The binder covers a patch of strands and neighbouring loops on a DUF2948 domain-containing protein from Alphaproteobacteria, where hydrophobic side chains lie beside acidic and other polar ones. It is a helical minibinder of 78 residues.

Target sequence: MKNFHHVEQIFTEKKMKNPEKNWKPLKLKAVDDRDLSIFSDCIYQSIFVSSEVHFNKEKKSFSLALERFTWELAEGKDYNLRQVLSILTVNGVKKIDAKNIFFNNLIYNVLSISNVDDNILILLNDKNIINLEVYEWSCFLEDLDKPKWPAVTPSHLRND

Starting binder: MTKKEQAIEEIYRKMKEEFNAMPEEQKEEAKKMTEIEFLRRFGYMALALGEEAAKKGVSLSAEELTETAKRLFAYAKQ

The two are predicted to dock like this:
Amino acid sequence: MKNFHHVEQIFTEKKMKNPEKNWKPLKLKAVDDRDLSIFSDCIYQSIFVSSEVHFNKEKKSFSLALERFTWELAEGKDYNLRQVLSILTVNGVKKIDAKNIFFNNLIYNVLSISNVDDNILILLNDKNIINLEVYEWSCFLEDLDKPKWPAVTPSHLRND
Amino acid sequence: MTKKEQAIEEIYRKMKEEFNAMPEEQKEEAKKMTEIEFLRRFGYMALALGEEAAKKGVSLSAEELTETAKRLFAYAKQ
């Protein structure tokens, strides 16, 4: 069994410490809109490949392997940004509307995750959406590997 | 060449520049990655450059940008 922390508590602790020297992998649980908005910040501009999207209909569990930027380490400095492999899991999923994404093997980046009524919406680049119809949902974000220097950061890529 | 083809080649050129500018240790790590790992790590670069091209009036599909990232993967393996 994994120990998961409330999202608000984890962000507060990391902001008060020197995160570069004391980084710990995220293990977060979200159960309401406020928690989920913090998840959204954590996974902003993360990358996934569509073949790594998974839905287990029997367990009603959606999962997504993400290469996320470590925004919590960027406290006050953009060059402290790293990338880390993470998994986003949503439980309580009755139905998914995203089958086009499942059938291609393409790169997408995540712009946000939010809850609207009985749906969780994961917004992607190019106006793509993964819509999860949910009930009694919970969401988990867990880092699976060590932080790495990114190939590029969002602020690094400039105009030609 | 069409405008799309020109944009794709410019994106690929820029991606190679960024890759070659990386520390040697990171380039060596990239040689060890699977294609999926590589696309996860380097795909942001392709998507961000595609967004820049769109600002200049050239829209590229996810397929075109993914294929460009796969070209970089092949380059990194040599």

At the start, binder helix 3 makes most of the contacts, lying across target strand residues I47, V49, E67 and F69 and reaching the loop around V152. Helix 1 also meets that loop, while helix 4 rests against target L106 and I107. All structures and outcomes here are computed predictions, and none has been measured in an experiment.

## Variant 1: T66I

Our model estimates that T66I diminishes binding. On binder helix 4, T66 touches target L106 and I107 and hydrogen-bonds to the I107 backbone. Isoleucine keeps the packing but has no hydroxyl for that bond, which probably contributes to the loss. The salt bridge from binder R41 to target E67 also disappears.

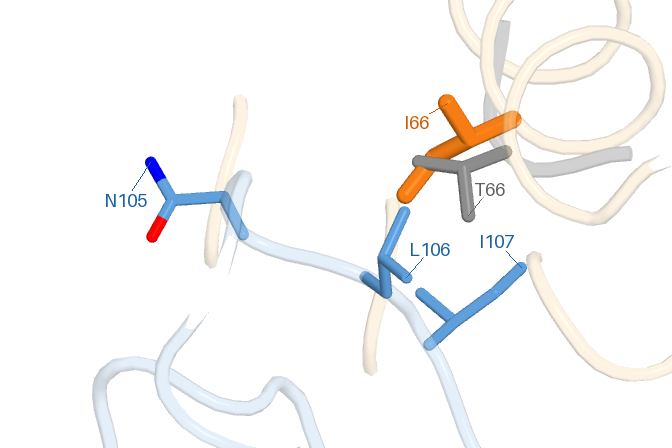
T66I beside target N105, L106 and I107, with the old side chain gray, the new one orange and target residues blue. In every panel, a dashed line is a polar contact in that particular model; a bond that most other predictions lack is treated as absent in the text.

## Variant 2: L39T

Applied to the starting design, L39T is predicted to disfavor binding. L39, on binder helix 3, leans on target I107. Threonine touches both I107 and V49, but a smaller, polar side chain may suit these hydrophobic neighbours less well. Binder E18 also loses its hydrogen bond to target H156, and binder R41 its salt bridge to E67.

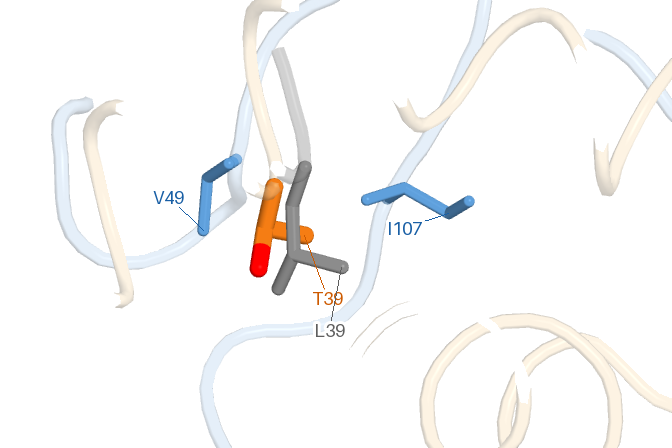
L39T with target V49 and I107.

## Variant 3: R41H+T66W

With R41H+T66W introduced, predicted affinity falls. On helix 3, histidine trades the salt bridge to target E67 for a hydrogen bond and loses the bond to the W149 backbone. Tryptophan adds contact with target V49 and N105 but, like isoleucine, gives up the I107 backbone bond. Either edit could be responsible, and the starting design stays in place.

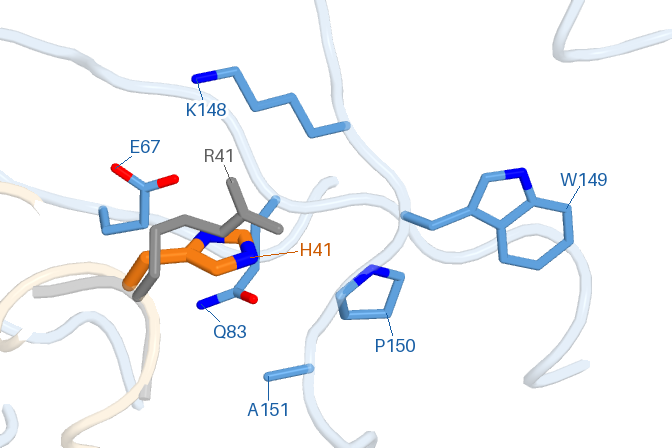
R41H among target E67, Q83, K148 and W149.

## Variant 4: A62N

A62N likely makes the design a tighter binder in the model. A62, on binder helix 4, only grazes target L106 and I107. Asparagine reaches target Y108 and hydrogen-bonds to N125 and the I107 backbone, so its amide appears to use polar partners that a methyl group cannot. This becomes the best design so far.

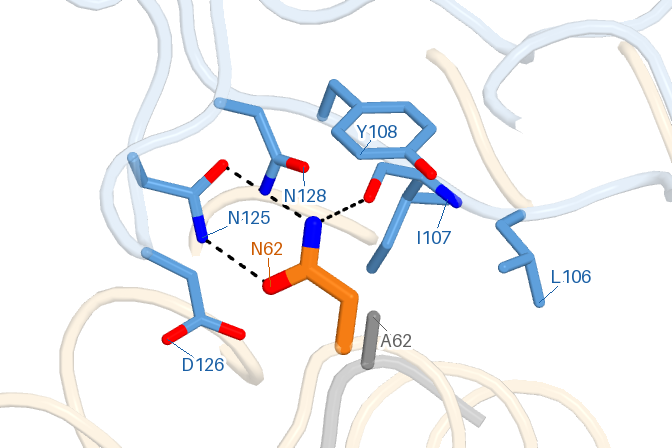
A62N near target I107, Y108, N125 and D126.

## Variant 5: Y44P

Upon Y44P, the complex is predicted to form less readily. Y44, on binder helix 3, spans target strand residues Q45, I47 and F69 and loop residues V152 and P154. Proline retains only I47 and F69. Losing the bridge between strands and loop is the likely cost, and proline may also strain the helix.

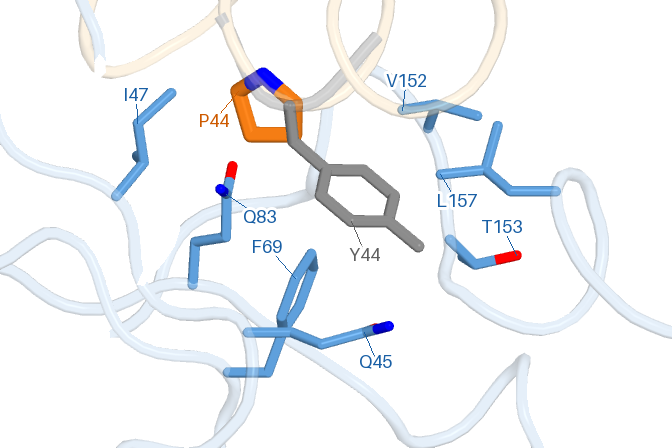
Y44P with target Q45, I47, F69 and V152.

## Variant 6: R41W

In the R41W variant, the binder's modelled hold on the target is about the same. Tryptophan keeps the hydrogen bond to the target W149 backbone but lies against P150 and A151 instead of E67 and K148. Removing a positive charge from beside target K148 brings no evident net gain, and arginine stays.

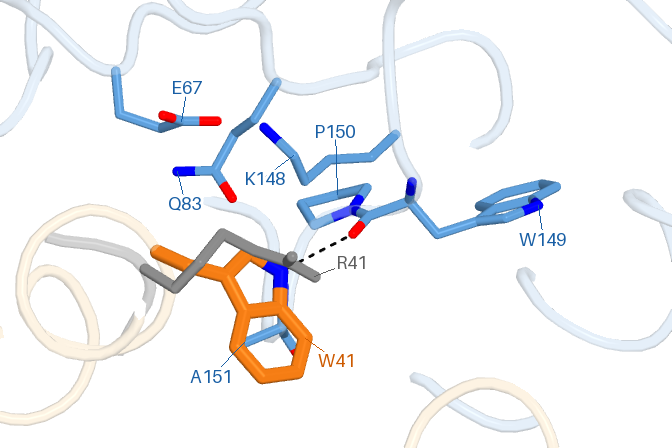
R41W beside target E67, K148, W149, P150 and A151.

## Variant 7: E18R+I36V

Our model estimates that E18R+I36V boosts binding. On helix 1, arginine keeps contact with target V152, gives up the hydrogen bond to H156 and reaches F4. On helix 3, valine touches target V49 and E52, just as isoleucine does. Elsewhere, binder M22 gains target F11, binder M45 gains A151, and binder R41 bonds to Q83. Neither edit can be credited alone, and both are carried forward.

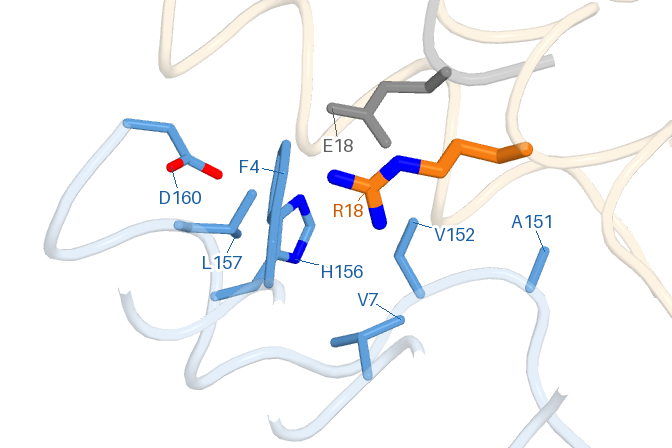
E18R with target F4, V152 and H156.

## Variant 8: R18V+Y44W

Applied to the best design so far, R18V+Y44W is expected to disfavor binding. Valine exchanges target F4 for A151. Tryptophan keeps target I47, F69 and V152 and adds P150 and T153, but loses Q45, P154 and L157. The larger ring may fit less well, although the edit at binder position 18 could equally matter.

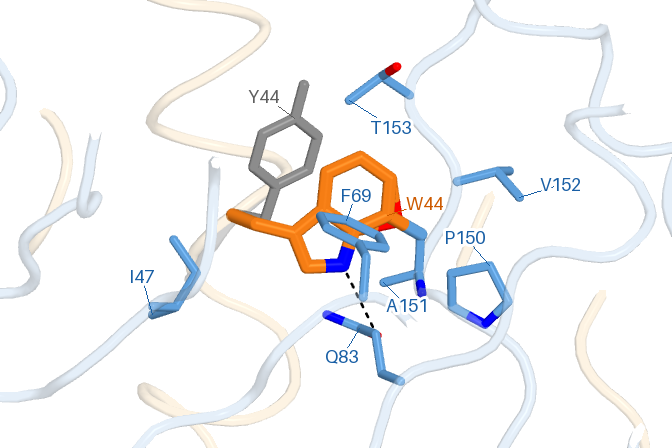
Y44W among target I47, F69, P150, V152 and T153.

## Variant 9: L47V

With L47V introduced, computed affinity rises. L47, on binder helix 3, contacts target I107, Y108 and N109, whereas valine touches only N109. Meanwhile, binder N62 gains packing and a backbone hydrogen bond with target D126. The shorter side chain may let helix 4 settle more favorably against the target. The edit is kept.

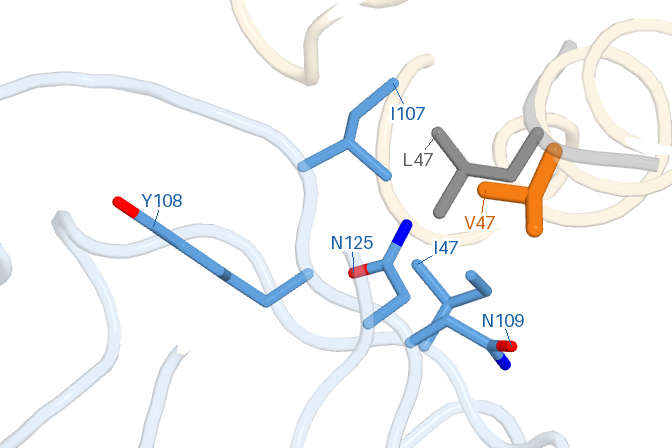
L47V next to target I107, Y108 and N109.

## Variant 10: R41T

R41T is predicted to leave the binder neither tighter nor looser. Arginine hydrogen-bonds to target Q83 and the W149 backbone and rests against K148, while threonine hardly reaches the target. Those bonds therefore seem to add little net benefit. The edit is not adopted.

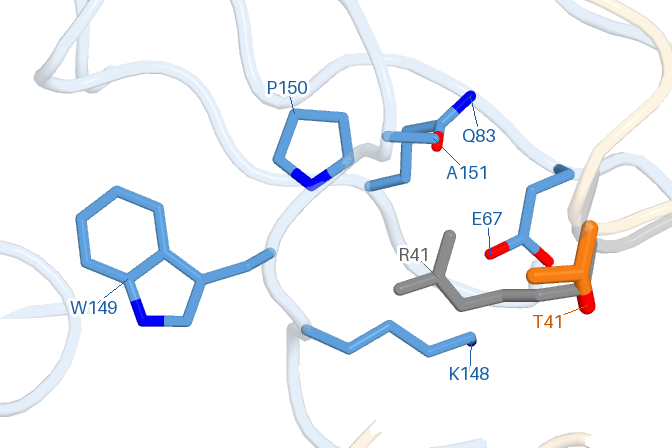
R41T with target E67, Q83, K148 and W149.

## Variant 11: R41V+Y44F

Upon R41V+Y44F, the modelled complex forms about as readily. Valine touches target K148 and has a backbone hydrogen bond with Q83. Phenylalanine preserves all of tyrosine's contacts, from target Q45 to P154, suggesting that the ring matters more than its hydroxyl. The best design so far is unchanged.

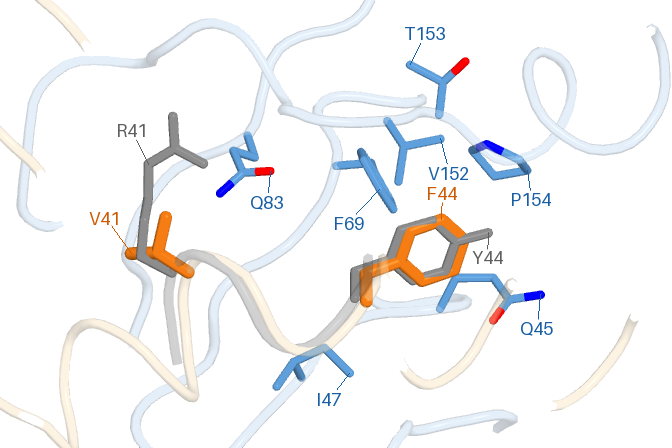
Y44F+R41V, with target Q45, I47, F69, Q83 and V152.

## Variant 12: Y44P

In the Y44P variant, now built on a design that includes E18R, I36V and L47V, the predicted hold on the target is weaker. Proline again reaches only target I47 and F69. The disturbance appears to spread, as binder R18 loses target V152 and binder N62 loses its bond to the I107 backbone.

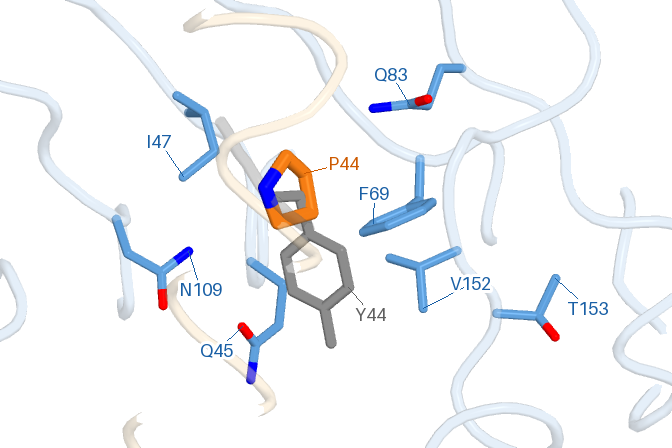
Y44P near target Q45, I47, F69, V152 and T153.

## Variant 13: V36T

Our model estimates that V36T leaves binding essentially unchanged. Threonine resembles valine in shape and keeps the contacts with target V49 and E52. A site between a hydrophobic and an acidic residue plausibly accepts either side chain. Valine stays.

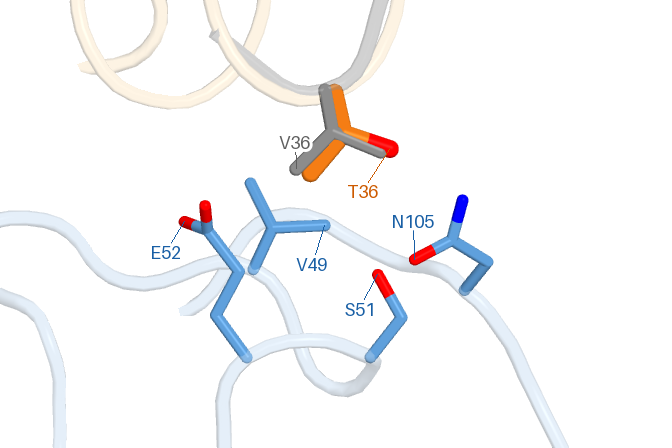
V36T beside target V49, S51 and E52.

## Variant 14: E63Q

Applied to the best design so far, E63Q is computed to be binding-neutral. On helix 4, glutamine maintains contact with target L106 and removes a negative charge near target D126. That repulsion seems to cost little, and the edit is not kept.

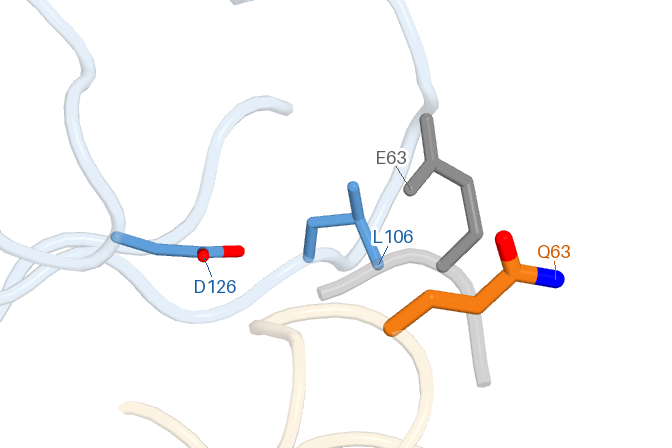
E63Q with target L106 and D126.

## Variant 15: F42M+Y44L

With F42M+Y44L introduced, predicted affinity falls sharply. On helix 3, methionine makes fuller contact with target A151 than phenylalanine does. Leucine, however, keeps only target I47 and F69, losing Q45 and the V152 to P154 stretch. Binder R18 also loses target V152, and binder R41 its bond to Q83. The resemblance to Y44P points to the missing ring at position 44, though F42M is never tested alone.

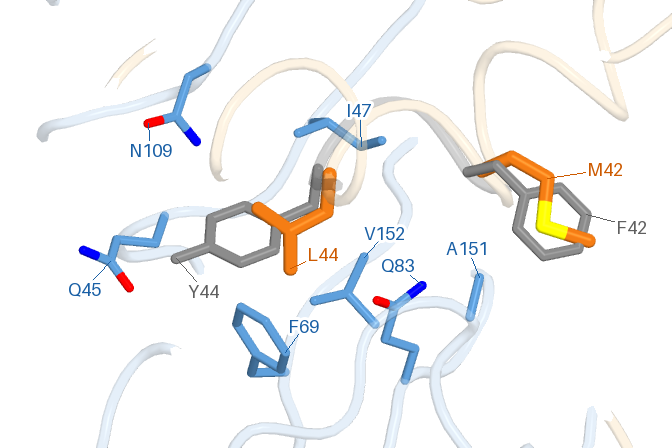
Y44L+F42M, with target Q45, I47, F69, A151 and V152.

## Variant 16: R40I+N62L

R40I+N62L is predicted to make the design a looser binder. On helix 3, isoleucine gains target V49 but loses arginine's salt bridge to E52 and its contacts with A65 and L85. Leucine touches target Y108 and D126 without any of asparagine's hydrogen bonds. Both edits replace matched polar groups with hydrocarbon, so either could explain the decline.

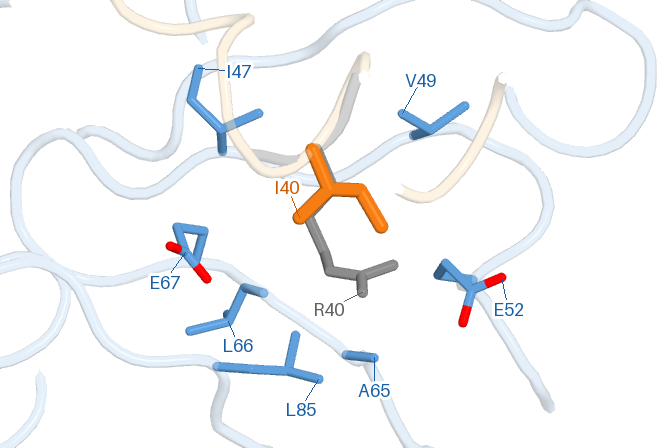
R40I among target V49, E52, A65, E67 and L85.

## Variant 17: V36A

Upon V36A, the complex is expected to form about as readily. Alanine keeps target E52 and lets go of V49, while binder R40 picks up target L66. Bulk at binder position 36 seems dispensable, but the edit brings no gain and is not kept.

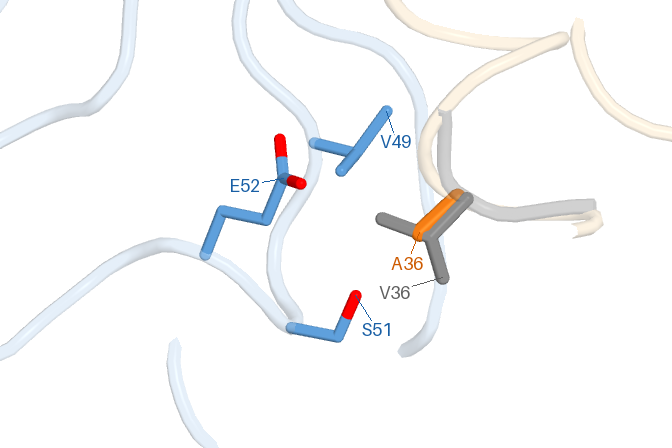
V36A with target V49, S51 and E52.

## What this target wants

The best design overall carries E18R+I36V+L47V+A62N. It is predicted to bind far better than the starting design, and its interface is modelled with confidence.

Final binder: MTKKEQAIEEIYRKMKERFNAMPEEQKEEAKKMTEVEFLRRFGYMAVALGEEAAKKGVSLSNEELTETAKRLFAYAKQ

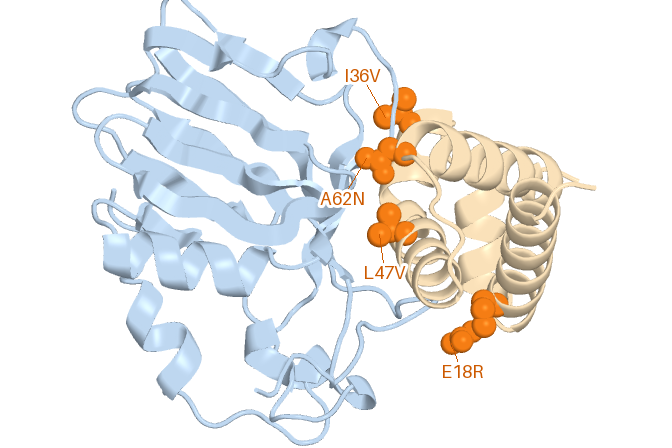
The whole final complex, with the target pale blue, the binder pale orange and side chains that differ from the start as orange spheres.

The predictions favor tyrosine or phenylalanine at binder position 44, linking target Q45, I47 and F69 to the V152 loop. Proline is disfavored there, as are the paired edits containing leucine or tryptophan. On helix 4, they favor compact hydrogen-bonding side chains: asparagine at 62 for target N125 and the I107 backbone, and threonine at 66 for that same backbone. Every variant that puts a hydrophobic residue in place of either fares worse.

On helix 3, the predictions prefer leucine to threonine at 39 and valine to leucine at 47, so touching more target residues is not necessarily an advantage. Arginine at binder position 40, facing target E52, and arginine at 18 both look worth keeping, though the evidence comes only from paired edits. Binder positions 36, 41 and 63 tolerate the single edits tried and appear to offer the most freedom.